# Side-chain changes in a minibinder against a PemK/MazF toxin

Our target was a bacterial toxin of the PemK/MazF family, from a type II toxin-antitoxin system.

Target sequence: MITFNKGDVILIPFPFTDLSATKQRPAVIISSDQFNNNHKDIIVMAITSQVPSQIPEDEYLLSSADMKTSGLPRKSVIKLGKVVTMNQSLIIKKLGKIPNNTVTSILNQFNVSIVRHQPVP

The site combined strands and loops, with basic residues such as K23, R25, R74 and K93 alongside nonpolar L11, P26, L72, P73 and L95. We began with a helical minibinder of 84 residues.

Starting binder: MSKTLSEYYREYREQNPDPYAALQAALRALLEDIKAEGLGSMGWTEEELLDFLEEEAESIEKLGLDAEERRRIIRAMIREFRRQ

A model of the two together, with the target as the first chain:
Amino acid sequence: MITFNKGDVILIPFPFTDLSATKQRPAVIISSDQFNNNHKDIIVMAITSQVPSQIPEDEYLLSSADMKTSGLPRKSVIKLGKVVTMNQSLIIKKLGKIPNNTVTSILNQFNVSIVRHQPVP
Amino acid sequence: MSKTLSEYYREYREQNPDPYAALQAALRALLEDIKAEGLGSMGWTEEELLDFLEEEAESIEKLGLDAEERRRIIRAMIREFRRQ
């Protein structure tokens, strides 16, 4: 039984699919708990500490509050355009979690800014 | 707000023509910021933190060190950091 949930911050072998030359990178699970429980795969967004001076529309800066529960070692952004489907068995470890309302904000920005321009109700 | 590794490196490189020494100084400053911020860095293995910091180092333009040299320096600085 997989115990990984939406909003979990995890360490994955990203962008590699091969463990022999793997770099480990943090990511956040954006797929729902229902999806995660019904599939071998999860959907994640990459996290980087390469924080630009101006946050572009395809990045989401984690707040101080978000960072406190995340398990990340320093201020980071979610790269909204770095979306990956991956097998849950490849997750190296859980680092922490970001708040549910932050995941909602991330997904809203992804939808509006990346996928298509749509009015938000 | 703490500086990026690239920002620290640029500052130290202005004062030190040796890219090895400048990178060491920049990494020390960054690791001190990580310690001062009190975030979850202690739950990371040496290799996990190495990969994380190597990603930050990739943003440094014209570093003057190859990837193997950079990785060796980062690993050494992590080990020094964790002994304190």

All structures and binding outcomes here were computational estimates, and none was measured. Each round altered the parent, meaning the best binder up to that point.

## 1. F52->Y

The opening substitution added a hydroxyl to F52, which rested in the binder's third helix against target P26, S49, P73 and R74. Predicted binding was essentially unchanged, and the parent stayed. Tyrosine hydrogen-bonded to target S49 and S76 and reached T48 but lost R74, so gains and losses may have cancelled.

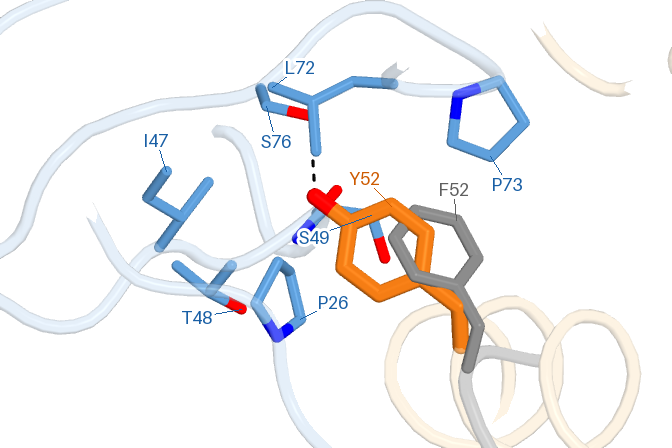
F52->Y near target P26, S49, P73 and S76, with the old side chain gray, the new one orange and target residues blue. These views use one predicted model apiece and draw its polar contacts as dashes; the discussion ignores those that don't recur across predictions.

## 2. W44->V

Next, valine replaced the binder's loop residue W44, which lay against target L11, L72, P73 and L95 and hydrogen-bonded to the G71 backbone. The substitution was predicted to weaken binding. No reliable complex emerged, plausibly because valine could neither cover that nonpolar patch nor donate a side-chain hydrogen bond.

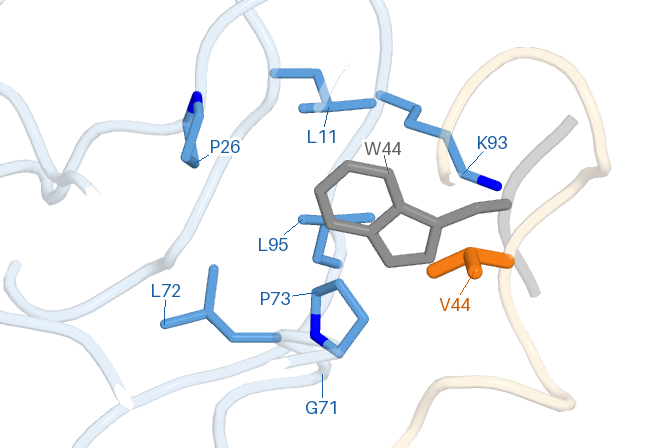
W44->V beside target L11, G71, L72, P73 and L95.

## 3. T4->Y

Near the binder's N-terminus, T4 only grazed target V51 and R74. Tyrosine there underperformed in silico. The variant could not be placed with confidence, and threonine's faint contacts did not explain why.

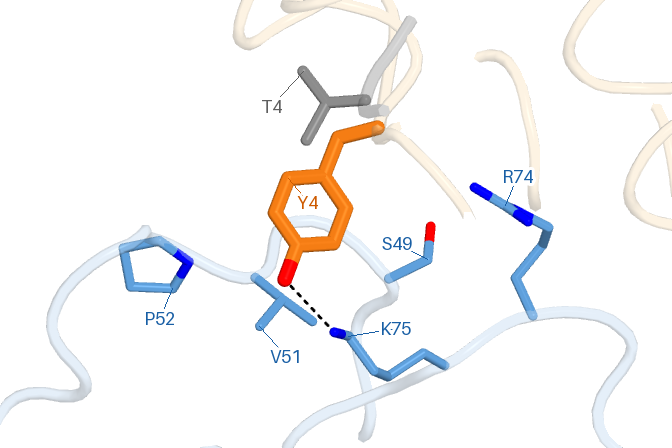
T4->Y near target V51, P52 and R74.

## 4. W44->T

This round put threonine in place of the binder tryptophan spanning target L11, L72, P73 and L95. The variant was predicted to bind more weakly, and its placement was uncertain. As with valine, a small branched side chain probably left too much of the patch uncovered.

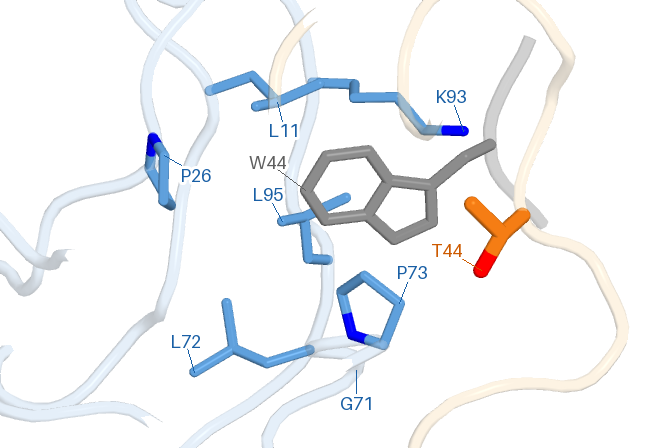
W44->T with target L11, L72, P73 and L95.

## 5. E56->W

In the third helix, binder E56 hydrogen-bonded to target S49 and formed a salt bridge with R74. Tryptophan in its place was inferior by the score, with no dependable binding geometry. Losing the carboxylate that paired with the arginine was a likely cause.

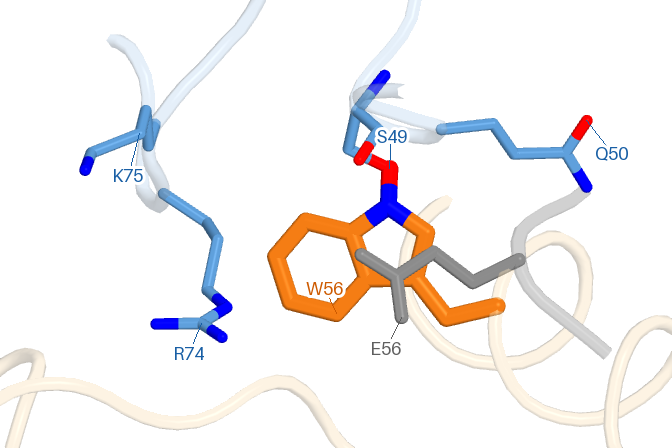
E56->W near target S49, Q50 and R74.

## 6. S2->H/I34->E/F52->A

Three substitutions came together. Binder S2 brushed target R74, I34 leaned on it from the second helix, and F52 sat among P26, S49, P73 and R74. The combination was predicted to weaken binding and gave no trustworthy complex. Lost hydrophobic packing was a reasonable suspect, though no single substitution could be blamed.

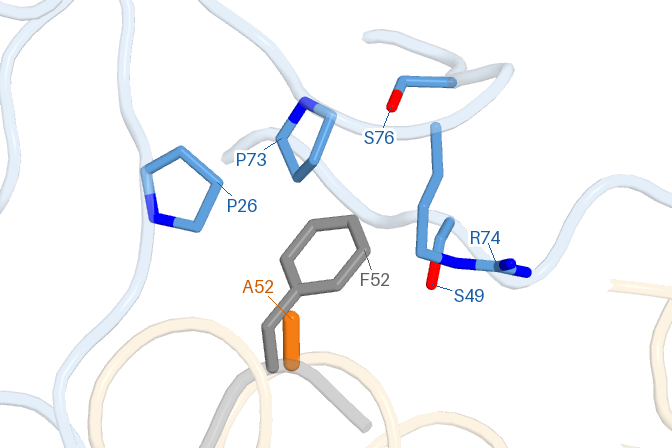
F52->A among target P26, S49, P73 and R74.

## 7. L39->W/E55->R/E58->Y

Here the binder's loop residue L39 touched target M67, P73 and R74, while E55 and E58 in the third helix formed salt bridges with R25 and K23, respectively. Replacing all three underperformed in silico and left the docking unresolved. Removing two acids and adding an arginine probably suited this basic surface poorly, and tryptophan's bulk may have contributed.

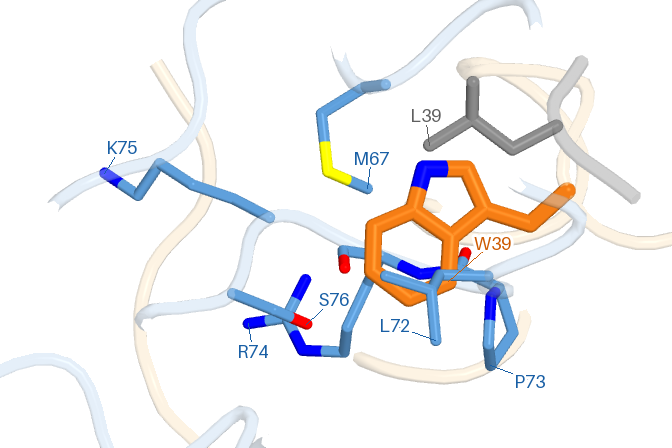
L39->W, with the variant overlaid on the earlier design's pose, near target M67, P73 and R74.

## 8. M42->G

The binder's M42, in the loop leading to W44, made no lasting contact with the target. With glycine there, the design was predicted to bind more tightly and became the parent. Glycine made no lasting contact either, so direct interactions did not explain the gain. Its backbone freedom may have helped the loop settle.

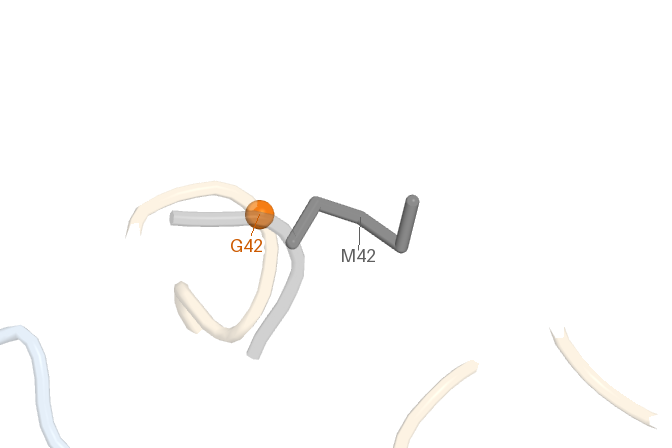
M42->G, with no target residue near enough to be drawn.

## 9. L39->E

On the parent now carrying G42, glutamate replaced L39, which lay against target M67, P73 and R74. The result was inferior by the score. Glutamate gave up that packing and only skimmed target K68, suggesting that this spot favored a nonpolar side chain despite the positive charges nearby.

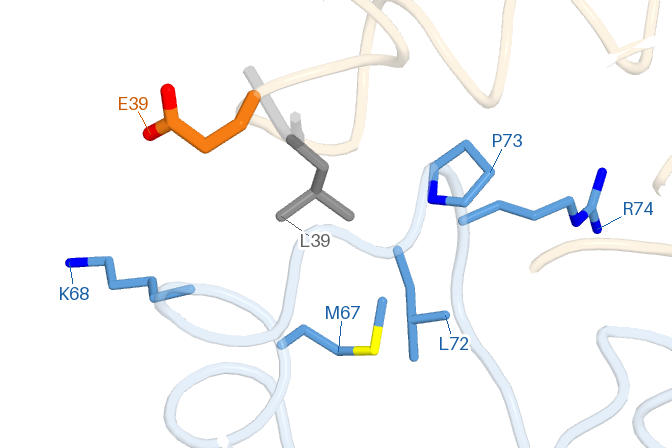
L39->E near target M67, K68, P73 and R74.

## 10. E56->Q

This substitution kept the length of binder E56, the partner of target S49 and R74, while removing its charge. It was predicted to weaken binding sharply, and no credible complex was found. Because the shape hardly changed, the salt bridge was the likely missing ingredient.

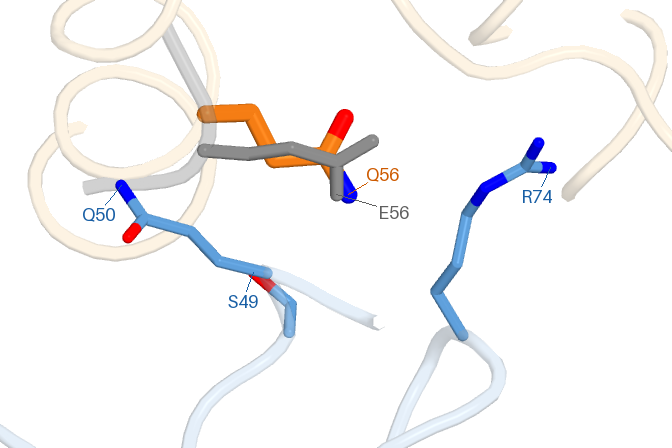
E56->Q beside target S49, Q50 and R74.

## 11. E48->D

The binder's E48, early in the third helix, lay against target L11 and formed a salt bridge with K93. Shortening it to aspartate underperformed in silico, leaving the binder's position in doubt. The charge remained, so inadequate reach was a plausible explanation.

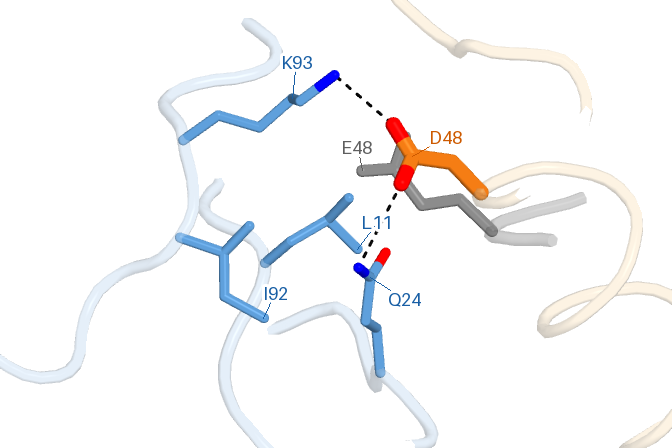
E48->D near target L11, Q24 and K93.

## 12. I34->F/L39->W/L49->I

These substitutions reshaped three hydrophobic binder residues: I34 on target R74, L39 on M67, P73 and R74, and L49 on P73. The variant was predicted to bind far more weakly and had no convincing placement. The larger rings may have crowded the target loop, but the individual effects could not be separated.

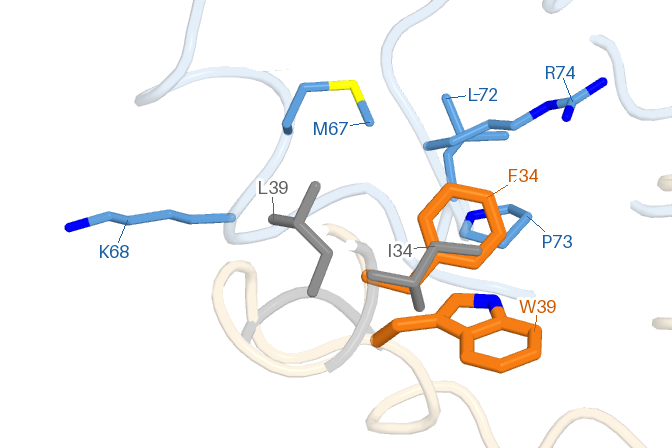
L39->W and I34->F around target M67, P73 and R74.

## 13. E48->S

Serine was then tried at binder E48, the neighbor of target L11 and K93. It was inferior by the score. Serine touched L11 and Q24 but lost K93, and elsewhere the salt bridge from binder E56 to target R74 disappeared. Like aspartate, serine may have been too short.

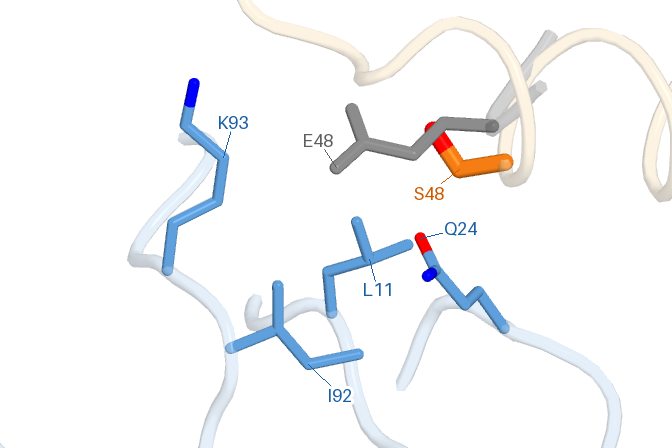
E48->S with target L11, Q24 and K93.

## 14. F52->A/E55->K/E58->D

All three positions lay in the binder's third helix. F52 contacted target P26, S49, P73 and R74; E55 paired with R25 and hydrogen-bonded to T48 and Q50; E58 was only loosely near K23 and R25. Together, the substitutions underperformed badly in silico, yielding no reliable complex. Removing the ring and placing lysine opposite an arginine were both plausible causes.

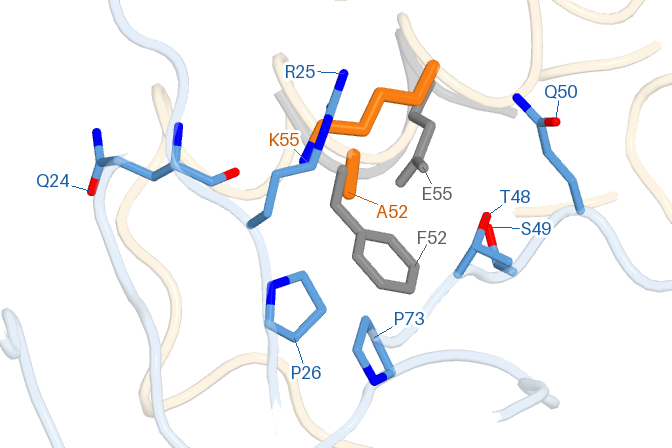
F52->A and E55->K, with the variant overlaid on the earlier design's pose, near target R25, P26, T48 and P73.

## 15. G43->W

The binder's loop residue G43 hydrogen-bonded through its backbone to target K93. Tryptophan there was predicted to weaken binding greatly, and the binder could not be docked with confidence. The loop may have needed glycine's small size or its unusual backbone angles.

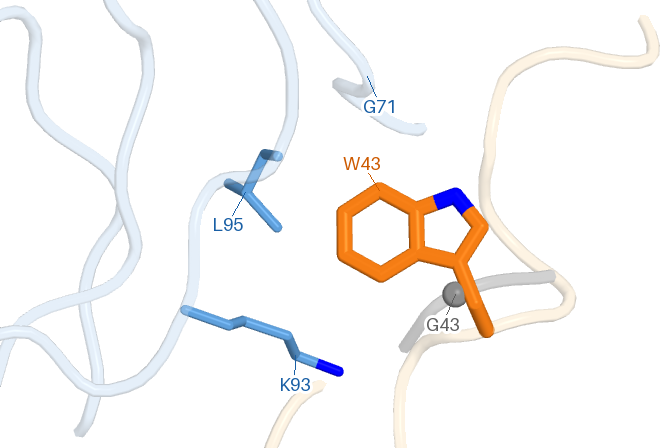
G43->W near target G71, K93 and L95.

## 16. T4->Y

This substitution returned on the G42 parent, where T4 still made only glancing contact with target V51 and R74. It was again inferior by the score. This time tyrosine lay against target Q50 and V51 and hydrogen-bonded to the V51 backbone, while binder E54 lost its salt bridge to target K23. Added local contact did not ensure a better prediction.

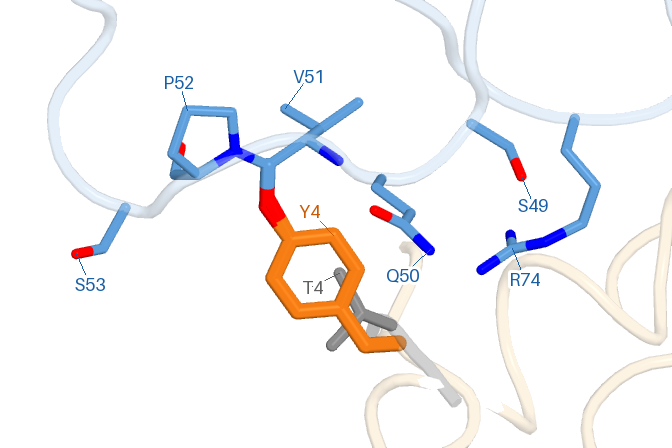
T4->Y beside target Q50, V51 and R74.

## 17. L30->A/E48->Q/E55->D

Binder L30, in the second helix, rested on target R74. E48 contacted L11 and K93, and E55 engaged R25, T48 and Q50. The triple substitution was predicted to strengthen binding greatly, and it became the parent.

A30 still touched target R74. Q48 kept L11 and traded the salt bridge for hydrogen bonds to Q24 and K93. D55 kept the R25 salt bridge and the bonds to T48 and Q50, adding a side-chain hydrogen bond to Q50. Binder S2 and T4 also engaged target K75 and V51, respectively. The richer polar network may have helped, but no substitution was tested alone.

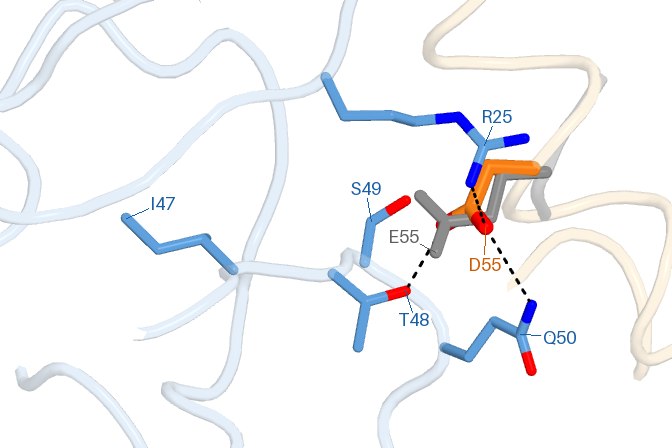
E55->D among target R25, T48, S49 and Q50.

## 18. E56->D

On this new parent, aspartate shortened binder E56, which still held target S49 and R74. The variant was far inferior by the score. D56 lost both partners and merely brushed target Q50, and the binder's N-terminus let go of K75 and V51. Charge without glutamate's reach was apparently insufficient.

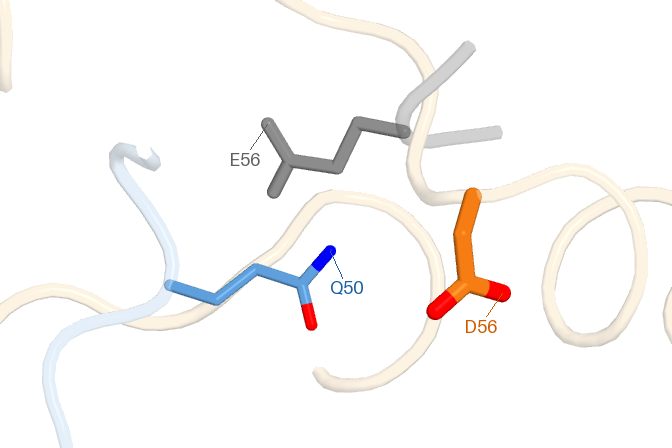
E56->D near target Q50, with the old binder overlaid on the new pose.

## 19. L31->F/D33->E/I34->V

In the binder's second helix, L31 had no persistent target contact, D33 grazed target R74, and I34 lay on P73 and R74. Changing all three was predicted to weaken binding substantially. F31 and E33 added no contacts, V34 kept only P73, and the binder's N-terminus lost its backbone hydrogen bonds to R74 and K75. New salt bridges from binder D55 and E58 to target K23 did not compensate. Looser packing around R74 was a possible cause, though the substitutions were not isolated.

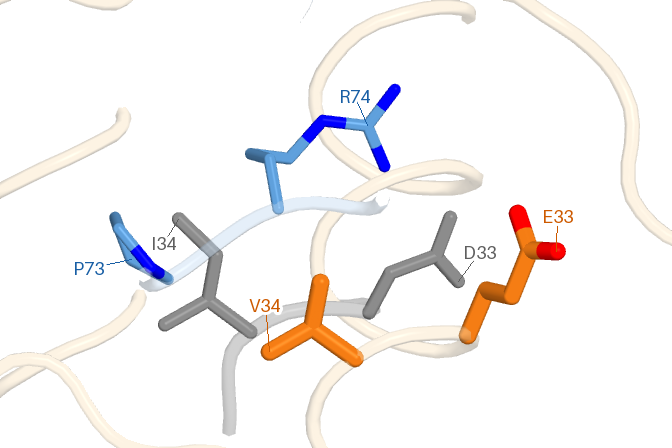
I34->V and D33->E beside target P73 and R74.

## What the predictions favored

The best design came from round 17 and carried L30->A/M42->G/E48->Q/E55->D. It was predicted to bind far more tightly than the starting binder, with a confidently modelled interface.

Final binder: MSKTLSEYYREYREQNPDPYAALQAALRAALEDIKAEGLGSGGWTEEQLLDFLEDEAESIEKLGLDAEERRRIIRAMIREFRRQ

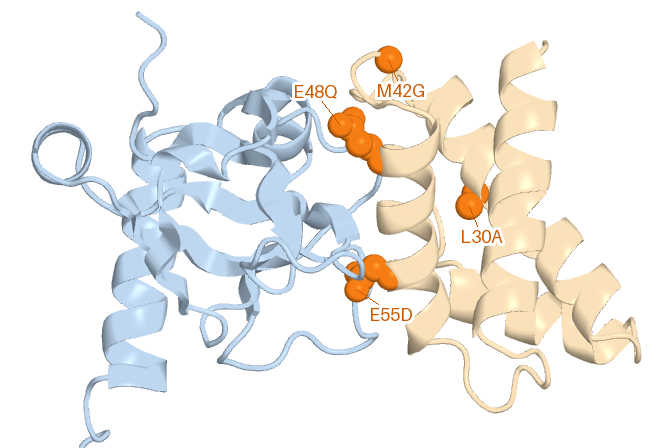
The final complex, with the target pale blue, the binder pale orange and side chains that differ from the start as orange spheres.

The predictions favored hydrophobic cover around target P73: a large tryptophan at binder position 44, reaching L11, L72 and L95; an aromatic ring at 52, either phenylalanine or tyrosine; and leucine at 39. They also favored retaining isoleucine at 34, although it was only changed in combinations. The binder's loop did best with glycines at 42 and 43.

Polar positions called for suitable length as well as charge. Binder position 56 needed glutamate to bridge to target R74 and bond to S49. Position 48 favored a long polar side chain reaching target K93, and 55 an acid facing R25. Glutamine and aspartate filled those roles in the best design, alongside alanine at 30, with the credit shared.

The changes to avoid, by these predictions, were shrinking binder residues 44 or 48, shortening or neutralizing 56, and placing glutamate at 39, tryptophan at 43 or tyrosine at 4. Combinations that put a positive charge at 55, alanine at 52 or tryptophan at 39 also fared poorly in silico.